User: A tyrosine sits among leucines and a phenylalanine on the helical surface of this target, the flagellar protein FliJ from Alteromonas. How should a 66-residue minibinder engage it?

Target sequence: MATSQLDTVLRVEIEREQAAANNFRAAQNQLLELQQKLTQLQQYRIDYIEGIKRDGSAVGLAASRYQQHLSFVGKLDLACEQQLKFISKATLLVDQRRREWIAKQQRKKAIELLLEKKKVEAMQRQTRMEQQLMDEFSGQQFLRRRAAM

Starting binder: MAEEKRDEFFDFFAEVLDEALENPGNGPGRRELYSELLSQLDSNSGLSSDEKRRFRKFLRILFGPQ

Reply: That is the target's Tyr44, near Leu41, Phe72 and Leu76. The binder's third helix covers this patch, while its first runs along target Gln68, Lys75 and Ala79. Every structure and binding outcome here is computed, and none is measured. Each candidate is compared with the template, the best design so far. Mutations are always in the binder.

User: Binder Phe58 rests against target Tyr44, Phe72 and Leu76. Is methionine in place of Phe58 worth synthesizing for tighter binding?

Reply: Probably not; predicted binding looks unchanged, so the template stays. Methionine keeps target Tyr44 and Leu76 and trades Phe72 for Leu41. A flexible hydrophobic chain apparently can stand in for the ring.

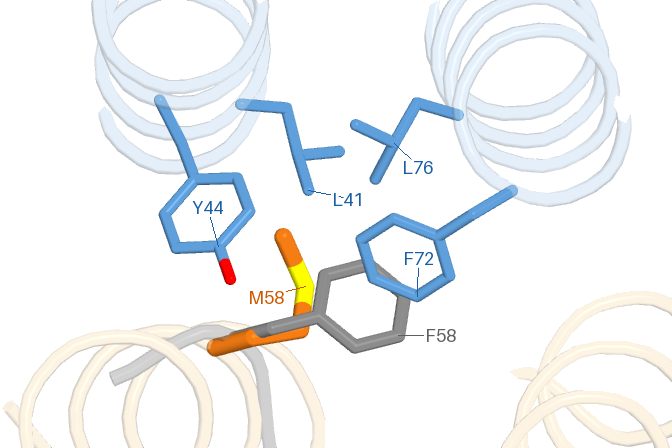
Methionine in place of Phe58 beside target Leu41, Tyr44, Phe72 and Leu76, with the old side chain gray, the new one orange and target residues blue. These views use one predicted model apiece and draw its polar contacts as dashes; the description keeps to bonds found in a majority of the models.

User: Binder Arg6 lies near the like charge of target Arg65, and Gln66 grazes target Glu33 and Lys37. What is the impact of histidine in place of Arg6 with tyrosine in place of Gln66?

Reply: Negligible, the predictions suggest, and neither is kept. Histidine leans on target Arg65 and hydrogen-bonds to Gln68, while tyrosine finds no lasting partner. Any relief of repulsion brings no net gain.

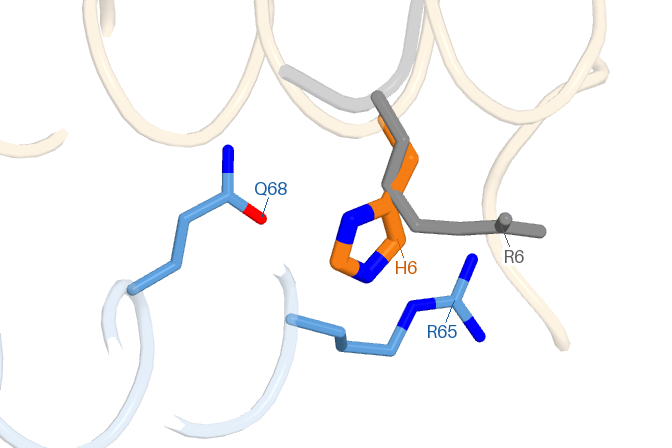
Histidine in place of Arg6, with target Arg65 and Gln68.

User: Binder Ile61 touches target Gln40, Leu41 and Tyr44, with a backbone hydrogen bond to Lys37. Is valine in place of Ile61 a gain-of-affinity mutation?

Reply: No, it reduces predicted affinity, and the binder has no reliable placement. Valine is one carbon shorter, so isoleucine's reach probably matters here.

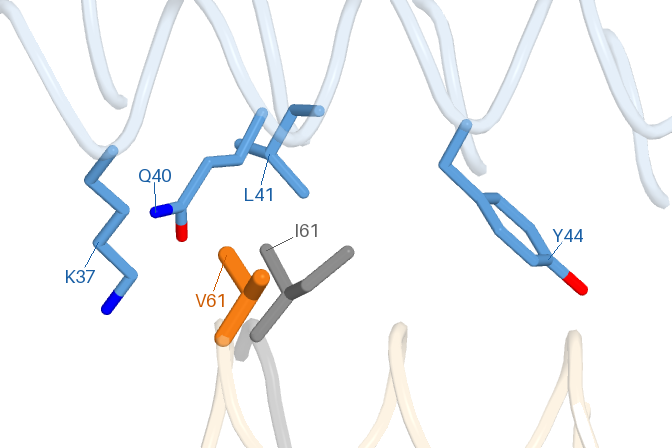
Valine in place of Ile61, with target Lys37, Gln40, Leu41 and Tyr44.

User: Binder Leu17 lies against target Lys75. Does lysine in place of Leu17 bind more tightly or more loosely?

Reply: More loosely, by prediction, with an uncertain binding mode. Leucine can cover the hydrocarbon stem of target Lys75, whereas another lysine plausibly brings repulsion.

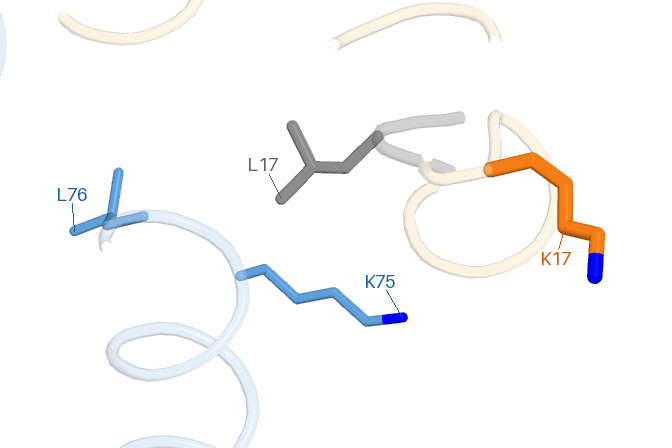
Lysine in place of Leu17, laid onto the earlier design's pose, with target Lys75 and Leu76.

User: In the binder's tail, Gly64 has no stable contact and Gln66 skims target Glu33 and Lys37. Is isoleucine in place of Gly64 with asparagine in place of Gln66 worth making?

Reply: Yes, likely: predicted binding improves, and this becomes the template. Asparagine hydrogen-bonds to target Gln40, isoleucine brushes Lys37, and binder Arg30 no longer sits near that lysine's like charge. A better-seated tail may explain it, though neither mutation can be credited alone.

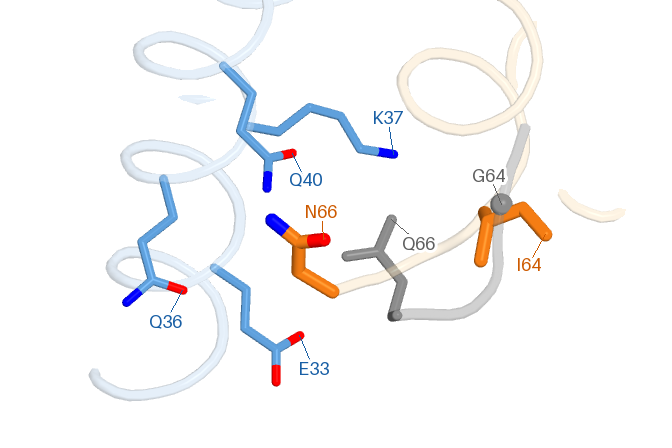
Isoleucine in place of Gly64 and asparagine in place of Gln66, with target Glu33, Gln36, Lys37 and Gln40.

User: Binder Phe58 now touches target Leu41, Tyr44, Phe72 and Leu76. How would you describe the impact of tyrosine in place of Phe58?

Reply: Strongly negative, most likely, and no convincing complex is predicted. The added hydroxyl may be crowded, or buried among hydrophobic groups without a partner.

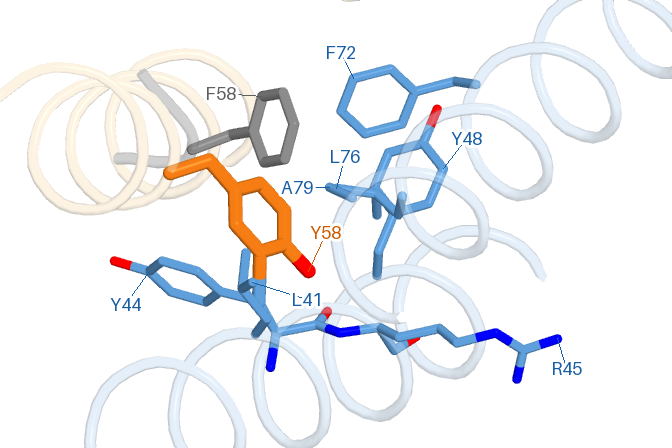
Tyrosine in place of Phe58, with target Leu41, Tyr44, Phe72 and Leu76 among the residues drawn.

User: Binder Phe10 rests on target Gln68, and Asp18 forms a salt bridge with target Lys75. Does affinity rise with lysine in place of Phe10 and valine in place of Asp18?

Reply: No, predicted affinity falls sharply, and the docking becomes unreliable. The pair removes both an aromatic surface and a charge partner, so either loss could be responsible.

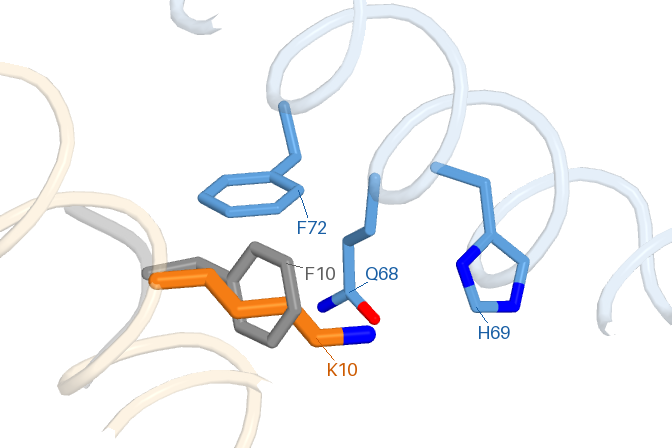
Lysine in place of Phe10, laid onto the earlier design's pose, with target Gln68, His69 and Phe72.

User: With tryptophan in place of Phe58, amid target Leu41, Tyr44, Phe72 and Leu76, is binding tighter or looser?

Reply: Much looser in the prediction, with no trustworthy pose. Since methionine is tolerated and tyrosine is not, the pocket seems to accept only nonpolar side chains no larger than phenylalanine.

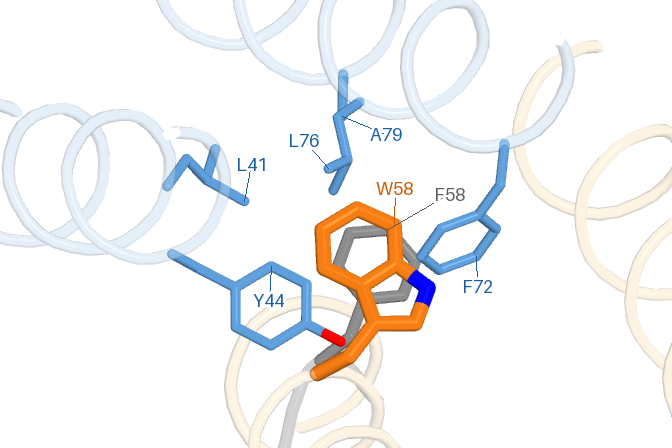
Tryptophan in place of Phe58, with target Leu41, Tyr44, Phe72, Leu76 and Ala79.

User: Binder Ala14 just reaches target Lys75, and Arg54 has a backbone hydrogen bond with target Tyr44. Is glycine in place of Ala14 with glutamine in place of Arg54 worth synthesizing?

Reply: Yes, it is expected to bind better, and both enter the template. Glutamine keeps that bond and settles against target Tyr44 and Tyr48. Glycine still only grazes Lys75, and binder Leu21 picks up target Leu78. Closer packing is a plausible cause, but the mutations' shares are unknown.

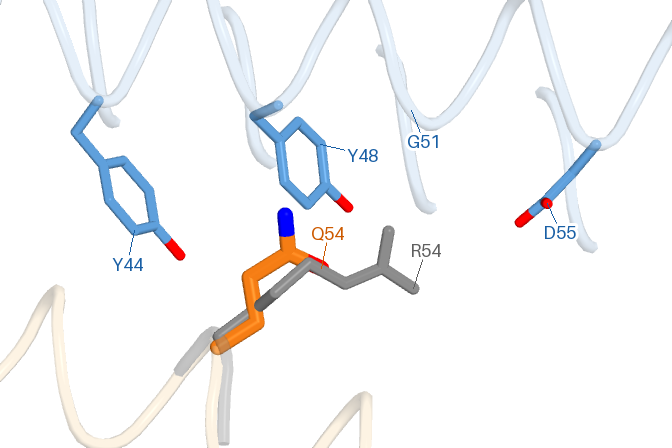
Glutamine in place of Arg54, with target Tyr44, Tyr48, Gly51 and Asp55.

User: Binder Leu17 covers target Lys75, and Gln54 meets both of those tyrosines. What is the impact of methionine in place of Leu17 with proline in place of Gln54?

Reply: Negative, the predictions indicate. Methionine still touches target Lys75, and binder Arg6 gains contact with Gln68. Proline retains target Tyr44 but loses Tyr48 and may strain its own helix, although methionine could contribute too.

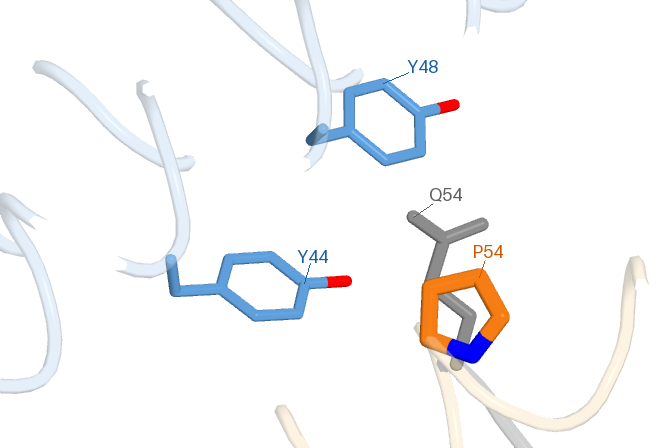
Proline in place of Gln54, with target Tyr44 and Tyr48.

User: Binder Gly14 grazes target Lys75, and Asn66 now hydrogen-bonds to the backbone of target Glu33. Is aspartate in place of Gly14 with histidine in place of Asn66 a gain in affinity?

Reply: No, predicted affinity is about the same, so the template stands. Aspartate only skims target Ser71 and Lys75, histidine rests on Glu33, and binder Leu62 gains a backbone hydrogen bond with target Lys37. These peripheral contacts may simply balance out.

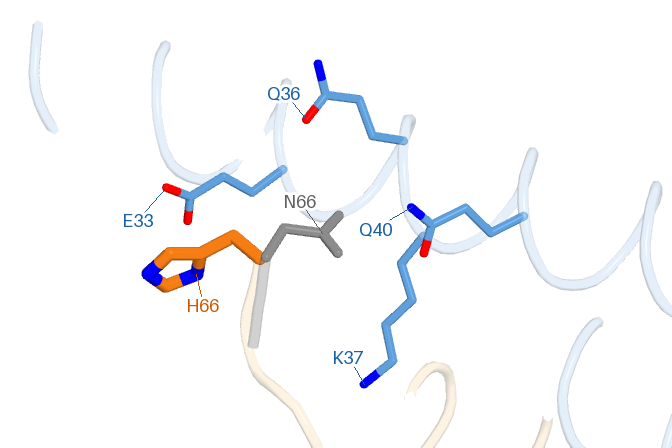
Histidine in place of Asn66, with target Glu33, Gln36, Lys37 and Gln40.

User: Binder Asp18 pairs with target Lys75, and Phe58 fills the hydrophobic pocket. Is binding tighter or looser with glutamate in place of Asp18 and tyrosine in place of Phe58?

Reply: Far looser, as modelled, and the placement is doubtful. That tyrosine is damaging alone, so this says little about glutamate beyond its failure to compensate.

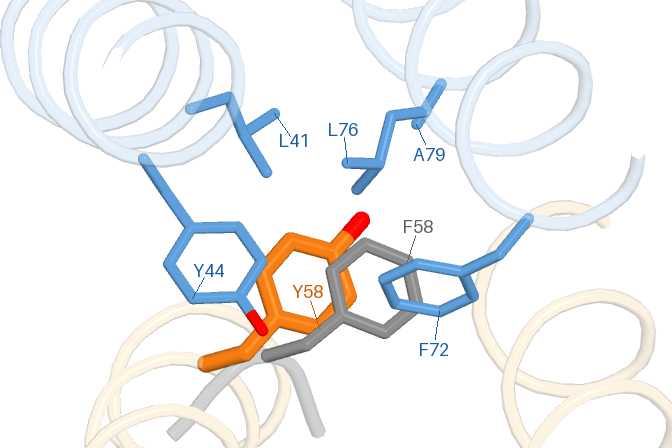
Tyrosine in place of Phe58, with target Leu41, Tyr44, Phe72, Leu76 and Ala79.

User: Binder Leu17 leans on target Lys75, and Asn66 bonds to the backbone of target Glu33. Is alanine in place of Leu17 with lysine in place of Asn66 worth making?

Reply: No, it is predicted to bind much worse. Alanine loses hold of the target, lysine lies against target Gln40, and binder Gln54 stops packing against Tyr44. Alanine may leave a gap, but the tail mutation could share the blame.

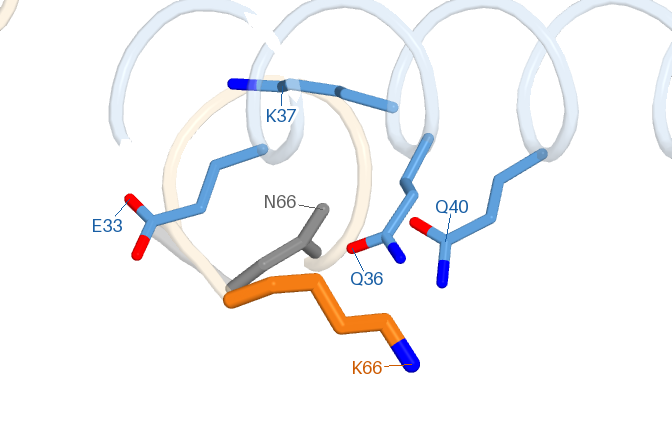
Lysine in place of Asn66, with target Glu33, Gln36, Lys37 and Gln40.

User: Binder Arg6 now touches target Arg65 and hydrogen-bonds to Gln68, while binder Phe13 meets target Phe72. What is the impact of glutamine in place of Arg6 with glutamate in place of Phe13?

Reply: Very negative, most likely; the prediction settles on no dependable arrangement. Putting a charge against target Phe72 is the more obvious suspect, though it is not examined alone.

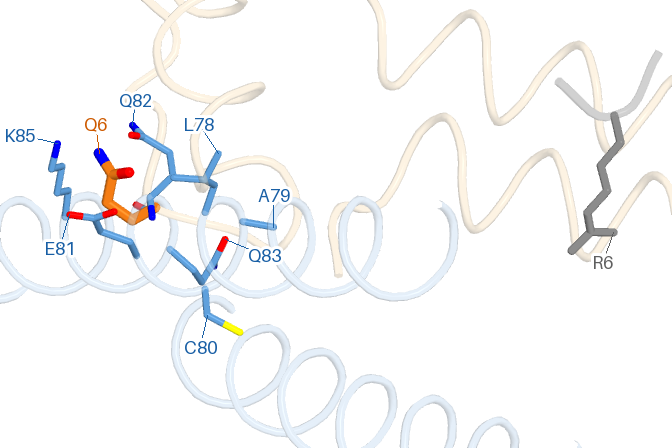
Glutamine in place of Arg6, laid onto the earlier design's pose, with target Leu78, Ala79 and Gln82 among the residues drawn.

User: Binder Glu51 has no consistent target contact in this template. Does asparagine in place of Glu51 raise affinity?

Reply: No, predicted affinity drops steeply, and the pose is uncertain. The template's contacts do not explain this. Glu51 does pair with target Arg65 in the starting design, so its charge may still matter.

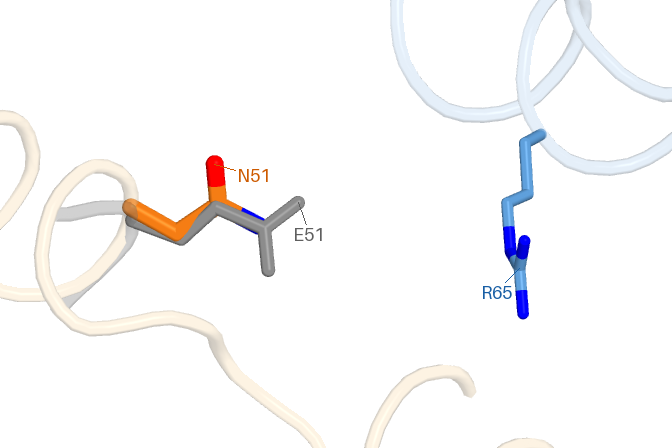
Asparagine in place of Glu51, with target Arg65.

User: Binder Leu17 contacts target Lys75, while Glu51 lacks a steady partner. Is binding tighter or looser with isoleucine in place of Leu17 and arginine in place of Glu51?

Reply: Predicted to be far looser, without a credible docking. Losing the glutamate may suffice, as with asparagine, and arginine could also repel target Arg65. Isoleucine's own effect is unresolved.

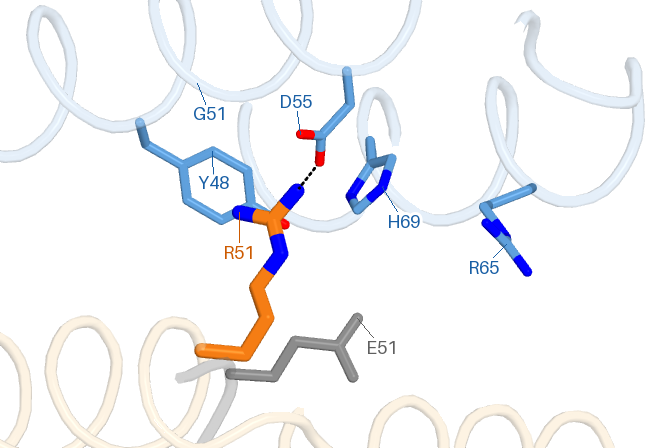
Arginine in place of Glu51, with target Tyr48, Gly51, Asp55, Arg65 and His69.

User: Binder Leu62 makes only slight contact with target Lys37. Is phenylalanine in place of Leu62 worth synthesizing?

Reply: Yes, very likely: predicted binding improves greatly, and it becomes the template. The ring reaches target Ala79, whose small side chain presumably leaves room for it. Binder Leu21 gains a backbone hydrogen bond with target Gln82, while Phe58 gives up target Leu41.

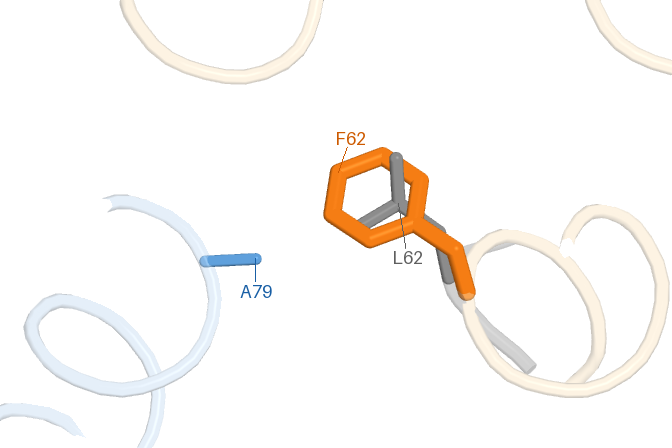
Phenylalanine in place of Leu62, with target Ala79.

User: Which design is best overall?

Reply: That candidate, which is predicted to bind far better than the start, with a confidently modelled interface. It carries Gly14, Gln54, Phe62, Ile64 and Asn66.

Final binder: MAEEKRDEFFDFFGEVLDEALENPGNGPGRRELYSELLSQLDSNSGLSSDEKRQFRKFLRIFFIPN

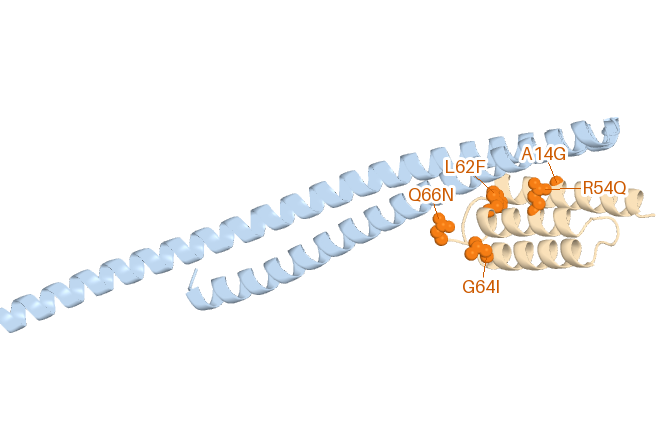
The whole final complex, with the target pale blue, the binder pale orange and side chains that differ from the start as orange spheres.

User: What does this target want from a binder?

Reply: The predictions favor a closely fitted hydrophobic center: phenylalanine or methionine at binder position 58 against target Tyr44 and Leu76, isoleucine at 61 beside Leu41, and phenylalanine at 62 over Ala79. They also favor leucine at 17 along target Lys75 and glutamate at 51 near Arg65.

The evidence is less direct for binder Phe10, Phe13 and Asp18, which face target Gln68, Phe72 and Lys75 respectively, and for Gly14, Gln54 and the Ile64 and Asn66 tail, because all change only in pairs.

The predictions argue against tyrosine or tryptophan at binder position 58, valine at 61, lysine at 17 and removing the acid at 51.